# A nanobody against a BsuBI/PstI restriction endonuclease domain

The target is a bacterial protein containing a BsuBI/PstI restriction endonuclease domain, and the sequence here may cover just one domain of it. The site is a largely hydrophobic stretch of β-strands and neighbouring loops, with a few charged residues around it.

Target: MPDIVIYDSYKEWLFLIEVVTSHGPVSPKRVIELEDFTKECKAGKVYVTAFPDKTEFKKHVADIAWETEVWIAENPDHMIHFNGDRFIGPRN

Starting nanobody (VHH): QVQLVESGGGLVQVGGSLRLSCVVSGSFTSMLTIGWYRQAPGKRREMVADIDIFRKTNYAGSVKGRFTISRDNAKKTSYLQMNNVKPEDTGVYYCRLLLFDGYWGQGTQVTVSS

A model of the two together, with the target as the first chain:
């Protein structure tokens, strides 16, 4: 069970958020569990690991799955996207 | 679908206290960051205080030591306890919820009188 669930009805996006103090980050193993949990949901899925600060983020950075998001509460207006296994390309 | 309703505003004497409440509803199980902003007539809306899901707080320098923000996750509610109020605290107080996107309430008027 994810710690926090947010549904954006305009975008049809479902945010599934793991708060690191209660669970580990969204690891590759956790992605599998979240995919199963949401298998009947048609919305686009956004998996997020929430950290209080960069110090806590550093402790877990190696465990975070590609193609997931990191939210750091100290910088609440921003998200860090873990791009994935494939190189996307240069910035425009 | 996200709604924020502020309450608790009104008239308060200089040096007095007032407690504001913000009740939030929407398709989410918990708030990420919730905060209070204020706007005096003819001035820009400014941050007053916020509190994140880890309960870390931030305050504007002008209110630090006098105001206290808190949150009740079960009730999806934030409180702003305003103590030792000053004339400069007069304005419309807005609640802001951040769920990656920001959402605003309608505001509640606080008037500090001598």
């Amino acid at each position: 069970m994810p710690d926090i669930v947010i549904y954006d009805s305009y975008k049809e996006w479902l945010f599934l958020i793991e708060v690191v103090t209660s669970h580990g980050p969204v690891s590759p193993k956790r992605v599998i569990e979240l995919e199963d949990f949401t298998k009947e949901c048609k919305a686009g899925k956004v998996y997020v690991t929430a950290f209080p600060d960069k110090t806590e983020f550093k402790k877990h950075v190696a465990d975070i799955a590609w193609e997931t998001e990191v939210w750091i509460a100290e910088n609440p207006d921003h998200m860090i996207h873990f791009n994935g296994d494939r190189f996307i390309g240069p910035r425009n | 679908q996200v709604q924020l309703v502020e309450s608790g505003g009104g008239l308060v004497q200089v040096g007095g206290s007032l407690r504001l409440s913000c009740v939030v509803s929407g398709s989410f199980t918990s708030m990420l960051t919730i905060g209070w902003y204020r706007q005096a007539p003819g001035k820009r809306r400014e941050m007053v205080a916020d509190i994140d899901i880890f309960r870390k707080t931030n305050y504007a320098g002008s209110v630090k030591g006098r105001f206290t923000i808190s949150r009740d996750n079960a009730k999806k509610t934030s409180y702003l306890q305003m103590n030792n109020v000053k004339p400069e605290d007069t304005g419309v107080y807005y609640c802001r919820l951040l769920l990656f996107d920001g959402y605003w309430g309608q505001g509640t008027q606080v008037t500090v009188s001598s």

Numbering runs sequentially along each chain, without an antibody scheme. All structures and binding effects are a model's presumably reasonable guesses, and none has been measured. Each step is compared with the current lead, initially the starting nanobody.

## 1. Ser27Arg

If Ser27Arg is applied to the binder, binding is predicted to fall sharply. Ser27, in CDR1, makes a backbone hydrogen bond with target Tyr7, whereas the variant cannot be placed with confidence. Arginine could in principle make the same bond, so its bulk or charge is the likelier problem.

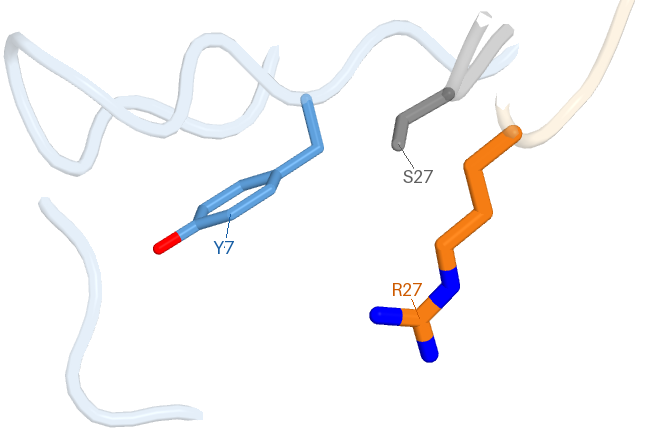
Ser27Arg overlaid on the earlier pose near Tyr7, with the old side chain gray, the new one orange and target residues blue. Here and below, any dashes link polar atoms that lie close in one sampled model; the text follows the consensus of the predictions, so the two can differ.

## 2. Leu32Phe

Relative to the current lead, Leu32Phe makes the modelled interaction much weaker. Leu32 in CDR1 rests against target Trp71, and with phenylalanine no reliable pose emerges. Both residues are hydrophobic, which suggests that the rigid ring is too large or the wrong shape.

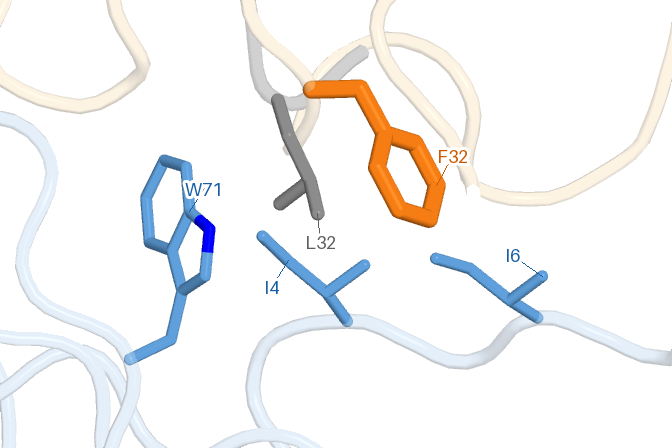
Leu32Phe overlaid on the earlier pose, with target Ile4, Ile6 and Trp71.

## 3. Phe100Ile

With Phe100Ile, binding drops, according to the model. Phe100 in CDR3 lies among target Phe15, Ile17, Val48, Trp71 and Met79, and isoleucine keeps only Phe15 and Met79. Binder Thr33 picks up target Pro76, but that apparently cannot make up for an underfilled hydrophobic pocket.

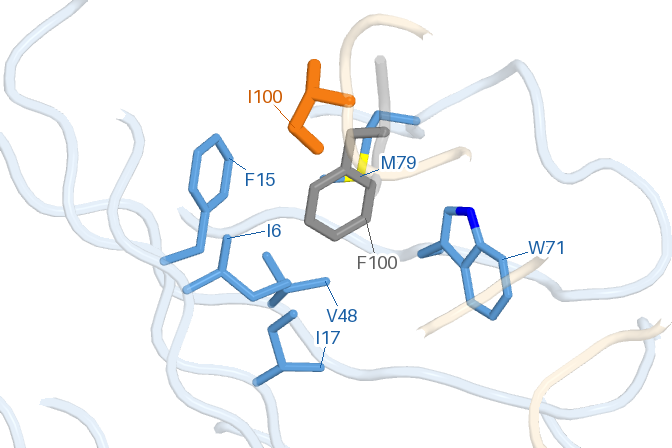
Phe100Ile with target Ile6, Phe15, Ile17, Val48, Trp71 and Met79.

## 4. Thr29Val

Once Thr29Val is introduced, the predicted interaction weakens greatly. Thr29 in CDR1 hydrogen-bonds to the backbone of target Val5 through both its main chain and its hydroxyl. Valine has nearly the same shape but no hydroxyl, and its binding mode is uncertain. The side-chain bond probably helps hold CDR1 along the target strand.

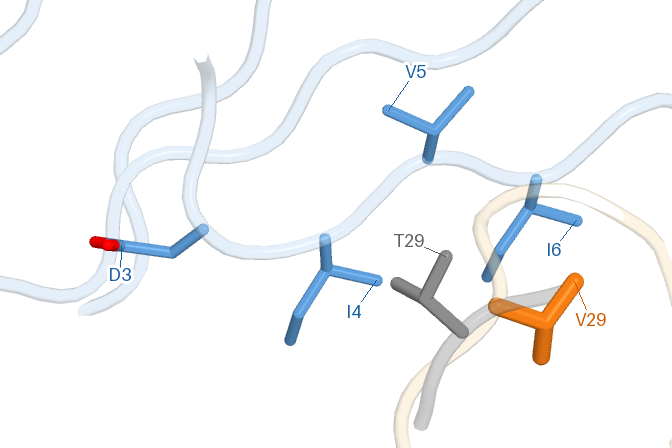
Thr29Val beside target Asp3, Ile4, Val5 and Ile6.

## 5. Ile53Ser

For Ile53Ser, the computed verdict is much weaker binding than the current lead. Ile53 in CDR2 leans on target Ile4, while the serine variant finds no convincing position on the target. A small polar side chain presumably leaves this greasy surface uncovered.

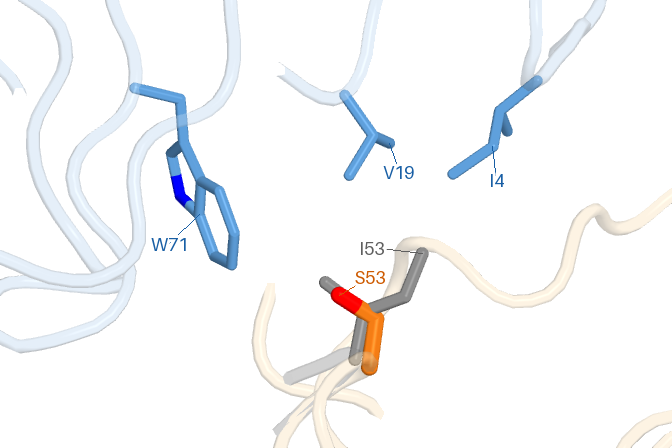
Ile53Ser overlaid on the earlier pose, with target Ile4, Val19 and Trp71.

## 6. Asp52Asn

If we apply Asp52Asn, binding is expected to go up. This CDR2 residue touches target Ala73 before and after, and the neighbouring binder Ile53 now also reaches target Val19 and Trp71. Asparagine keeps the size of aspartate without its charge, which may let the loop settle more easily against a nonpolar surface. The swap is carried forward in the new lead.

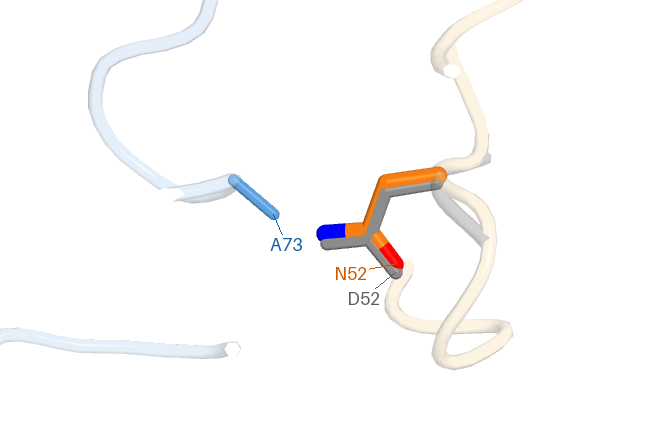
Asp52Asn beside target Ala73.

## 7. Phe54Leu

Against the current lead, Phe54Leu makes the predicted interaction far weaker. Phe54 in CDR2 spreads across target Val19, Thr21, Phe51, Pro52 and Ala73. With leucine, the model loses confidence in the complex. Hydrophobicity alone seems insufficient here, and the broad, flat ring probably matters.

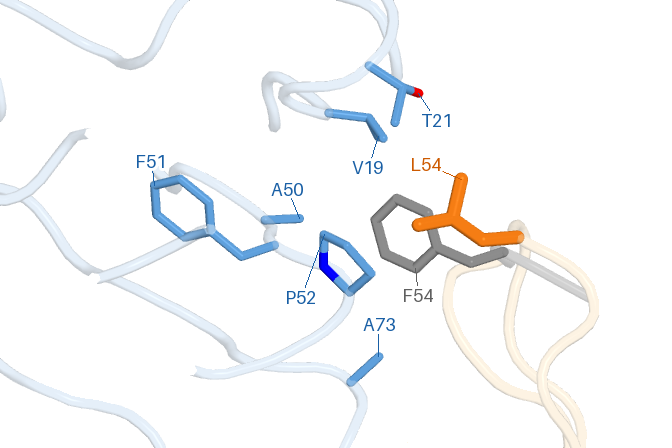
Phe54Leu with target Val19, Thr21, Ala50, Phe51, Pro52 and Ala73.

## 8. Asn52Gln

On trying Asn52Gln, modelled binding drops steeply. The asparagine sits against target Ala73, but glutamine yields no trustworthy pose. Both are neutral amides, so the extra methylene is the likely culprit. This position appears to need a short side chain as well as preferring an uncharged one.

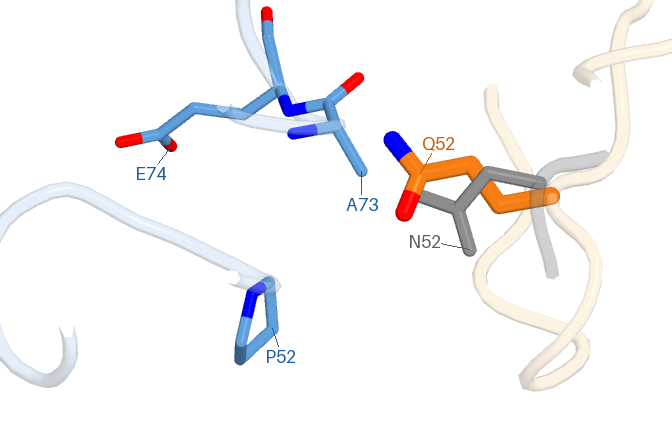
Asn52Gln overlaid on the earlier pose, with target Pro52, Ala73 and Glu74.

## 9. Thr33Val

Once Thr33Val is introduced, the computed interaction strengthens. Thr33 in CDR1 only grazes target Trp71 and Pro76, whereas valine makes proper contact with Trp71. A methyl in place of the hydroxyl plausibly suits the indole ring better. This is the same exchange as at binder position 29, but here no hydrogen bond to the target is sacrificed. Val33 joins Asn52 in the current lead.

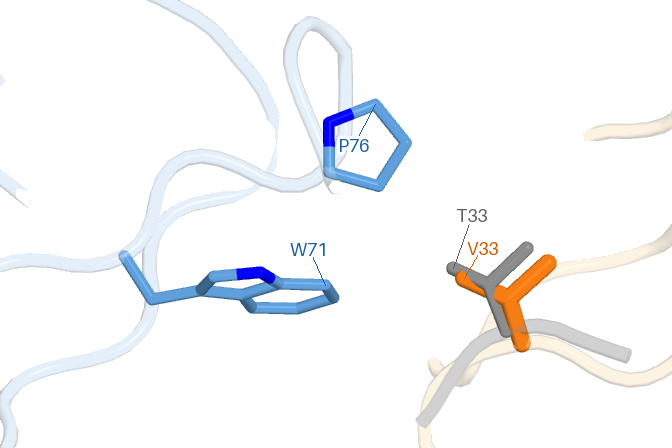
Thr33Val with target Trp71 and Pro76.

## 10. Thr29Pro

The prediction for Thr29Pro is binding far weaker than the current lead's. Thr29 has its two hydrogen bonds to target Val5, and the proline variant has no dependable pose. Like valine, proline lacks the hydroxyl. It also has no backbone NH and restricts the main chain, which probably hinders pairing with the strand.

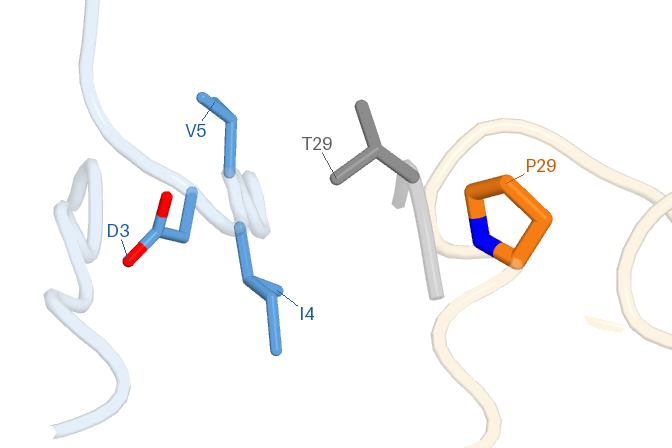
Thr29Pro overlaid on the earlier pose, with target Asp3, Ile4 and Val5.

## 11. Phe54Ser

If Phe54Ser is applied, predicted binding goes down heavily. In the current lead the ring covers target Val19, Phe51, Pro52 and Ala73, and with serine the placement becomes unreliable. Taken with the leucine result, this suggests that the patch needs a large aromatic surface.

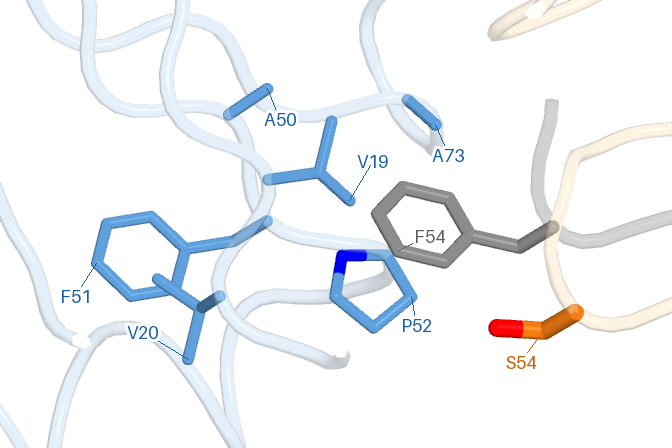
Phe54Ser with target Val19, Val20, Ala50, Phe51, Pro52 and Ala73.

## 12. Phe100Tyr

Relative to the current lead, Phe100Tyr makes the expected interaction weaker. Tyrosine keeps target Ile6 and Phe15 and gains a hydrogen bond to Asp8, but gives up Ile17, Val48, Trp71 and Met79. Binder Leu32 trades target Ile6 for Ile17. Binder Asp101 loses both its salt bridge to target Lys11 and its unfavourable approach to Asp8.

The hydroxyl seems to draw the ring out toward a polar partner. As with isoleucine, the likely cost is a poorly filled pocket.

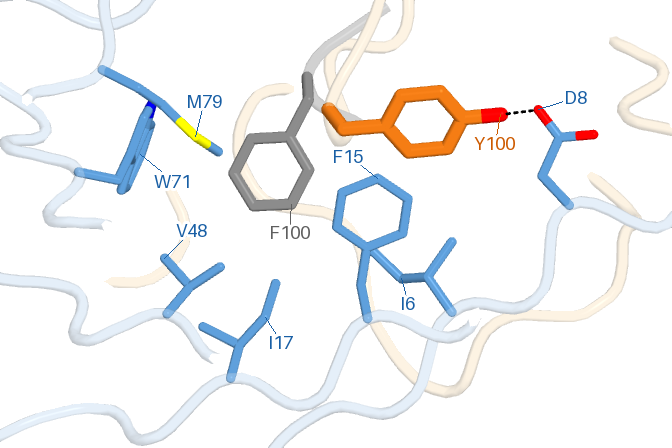
Phe100Tyr with target Ile6, Asp8, Phe15, Ile17, Val48, Trp71 and Met79.

## 13. Ser30Asn

With Ser30Asn, binding holds about steady, according to the model. Either side chain at this CDR1 position touches target Ile4, though binder Leu32 loses its contact with target Ile6. The somewhat larger polar group seems to be tolerated without adding anything, and the lead keeps Ser30.

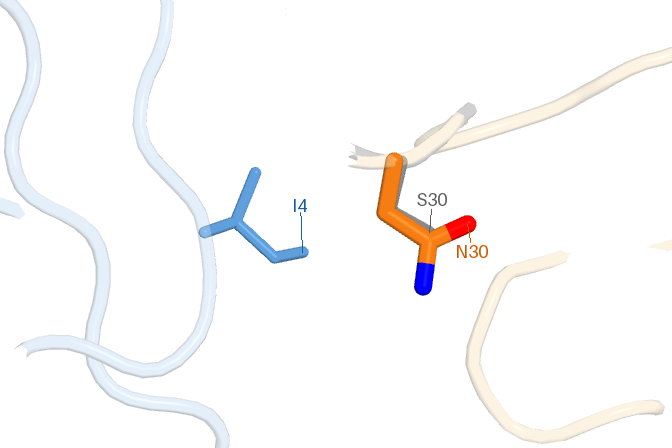
Ser30Asn beside target Ile4.

## 14. Val33Leu

Once Val33Leu is introduced, the predicted interaction persists essentially unaltered. Valine contacts target Trp71, while leucine contacts Pro76 instead. One nonpolar contact apparently substitutes for the other, and Val33 stays in the lead.

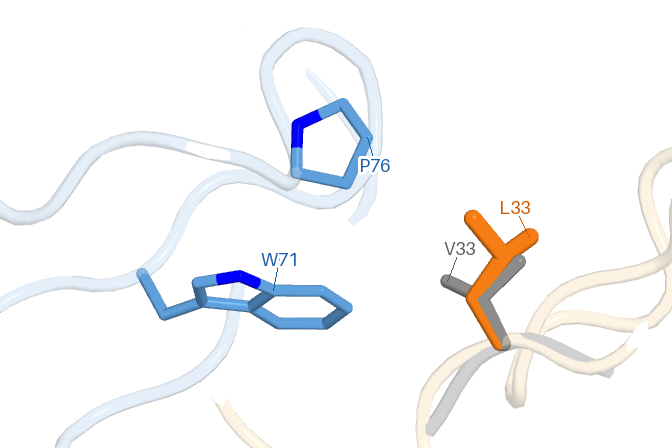
Val33Leu with target Trp71 and Pro76.

## 15. Ser30Thr

For Ser30Thr, the computed verdict is greatly weakened binding. Threonine still touches target Ile4, and binder Phe28 gains a contact with target Tyr7. However, binder Ser27 loses its backbone bond to Tyr7, and Thr29 loses both bonds to target Val5. Since asparagine is tolerated, size alone is an unlikely cause. Branching at the β-carbon may push CDR1 away from the strand.

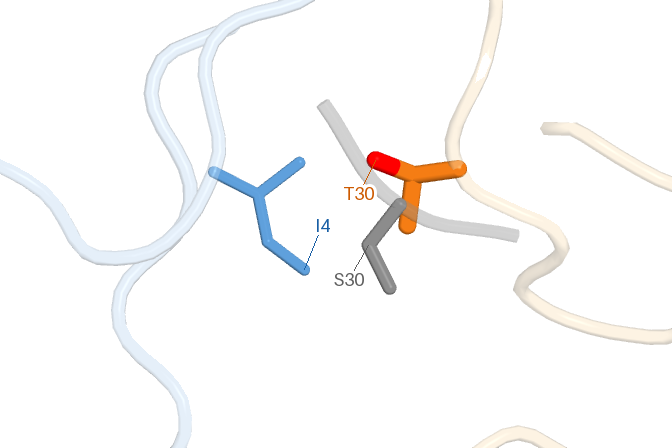
Ser30Thr beside target Ile4.

## 16. Val33Pro

If Val33Pro is applied, binding is predicted to fall a long way. Valine lies against target Trp71, but the proline variant cannot be docked with any assurance. Valine and leucine both serve here, so the trouble is probably proline's constraint on the backbone, which could distort the end of CDR1.

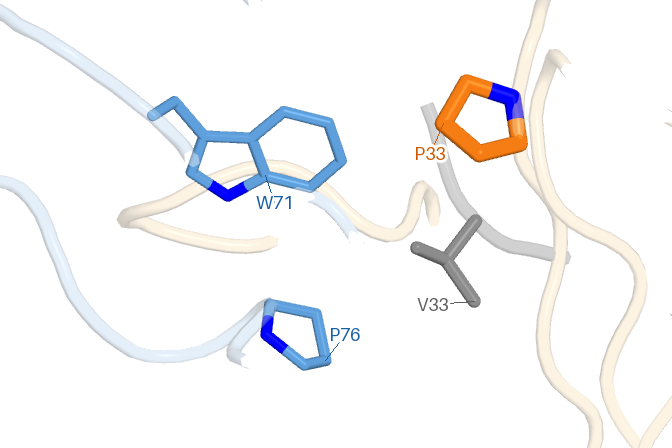
Val33Pro with target Trp71 and Pro76.

## The resulting design

The best design overall carries Thr33Val + Asp52Asn. It is predicted to bind far better than the starting nanobody, although its modelled interface is only moderately confident.

Final sequence: QVQLVESGGGLVQVGGSLRLSCVVSGSFTSMLVIGWYRQAPGKRREMVADINIFRKTNYAGSVKGRFTISRDNAKKTSYLQMNNVKPEDTGVYYCRLLLFDGYWGQGTQVTVSS

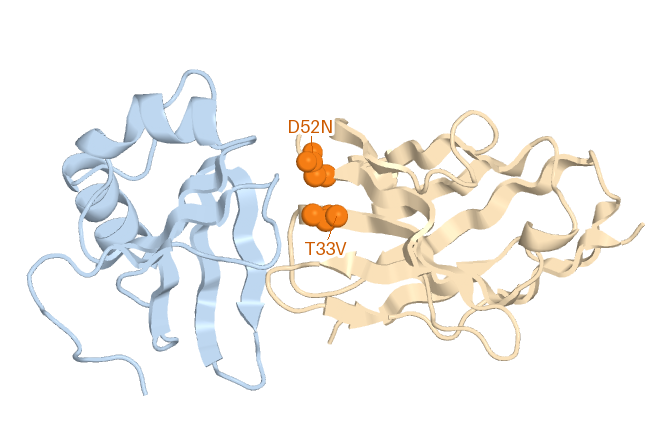
The final complex, with the target pale blue, the binder pale orange and the side chains that differ from the start as orange spheres.

## What this target wants from a binder

The predictions favor a CDR1 that pairs with the target strand, with binder Ser27 bonded to Tyr7 and Thr29 to Val5. Position 29 appears to need its hydroxyl, and position 30 accepts serine or asparagine. Arginine at 27, valine or proline at 29 and threonine at 30 are all strongly disfavored.

They also favor phenylalanine at two hydrophobic anchors. Binder Phe54 covers target Val19, Phe51, Pro52 and Ala73, while Phe100 fills the pocket formed by Ile6, Phe15, Ile17, Val48, Trp71 and Met79. Smaller side chains fare worse at both, and tyrosine's extra hydrogen bond at 100 does not appear to repay the lost packing.

Around these anchors, the model prefers aliphatic binder residues: leucine at 32, valine or leucine at 33 and isoleucine at 53, facing target Ile4, Ile6 and Trp71. Beside target Ala73, position 52 does best with short, neutral asparagine. The predictions argue against phenylalanine at 32, proline at 33, glutamine at 52 and serine at 53.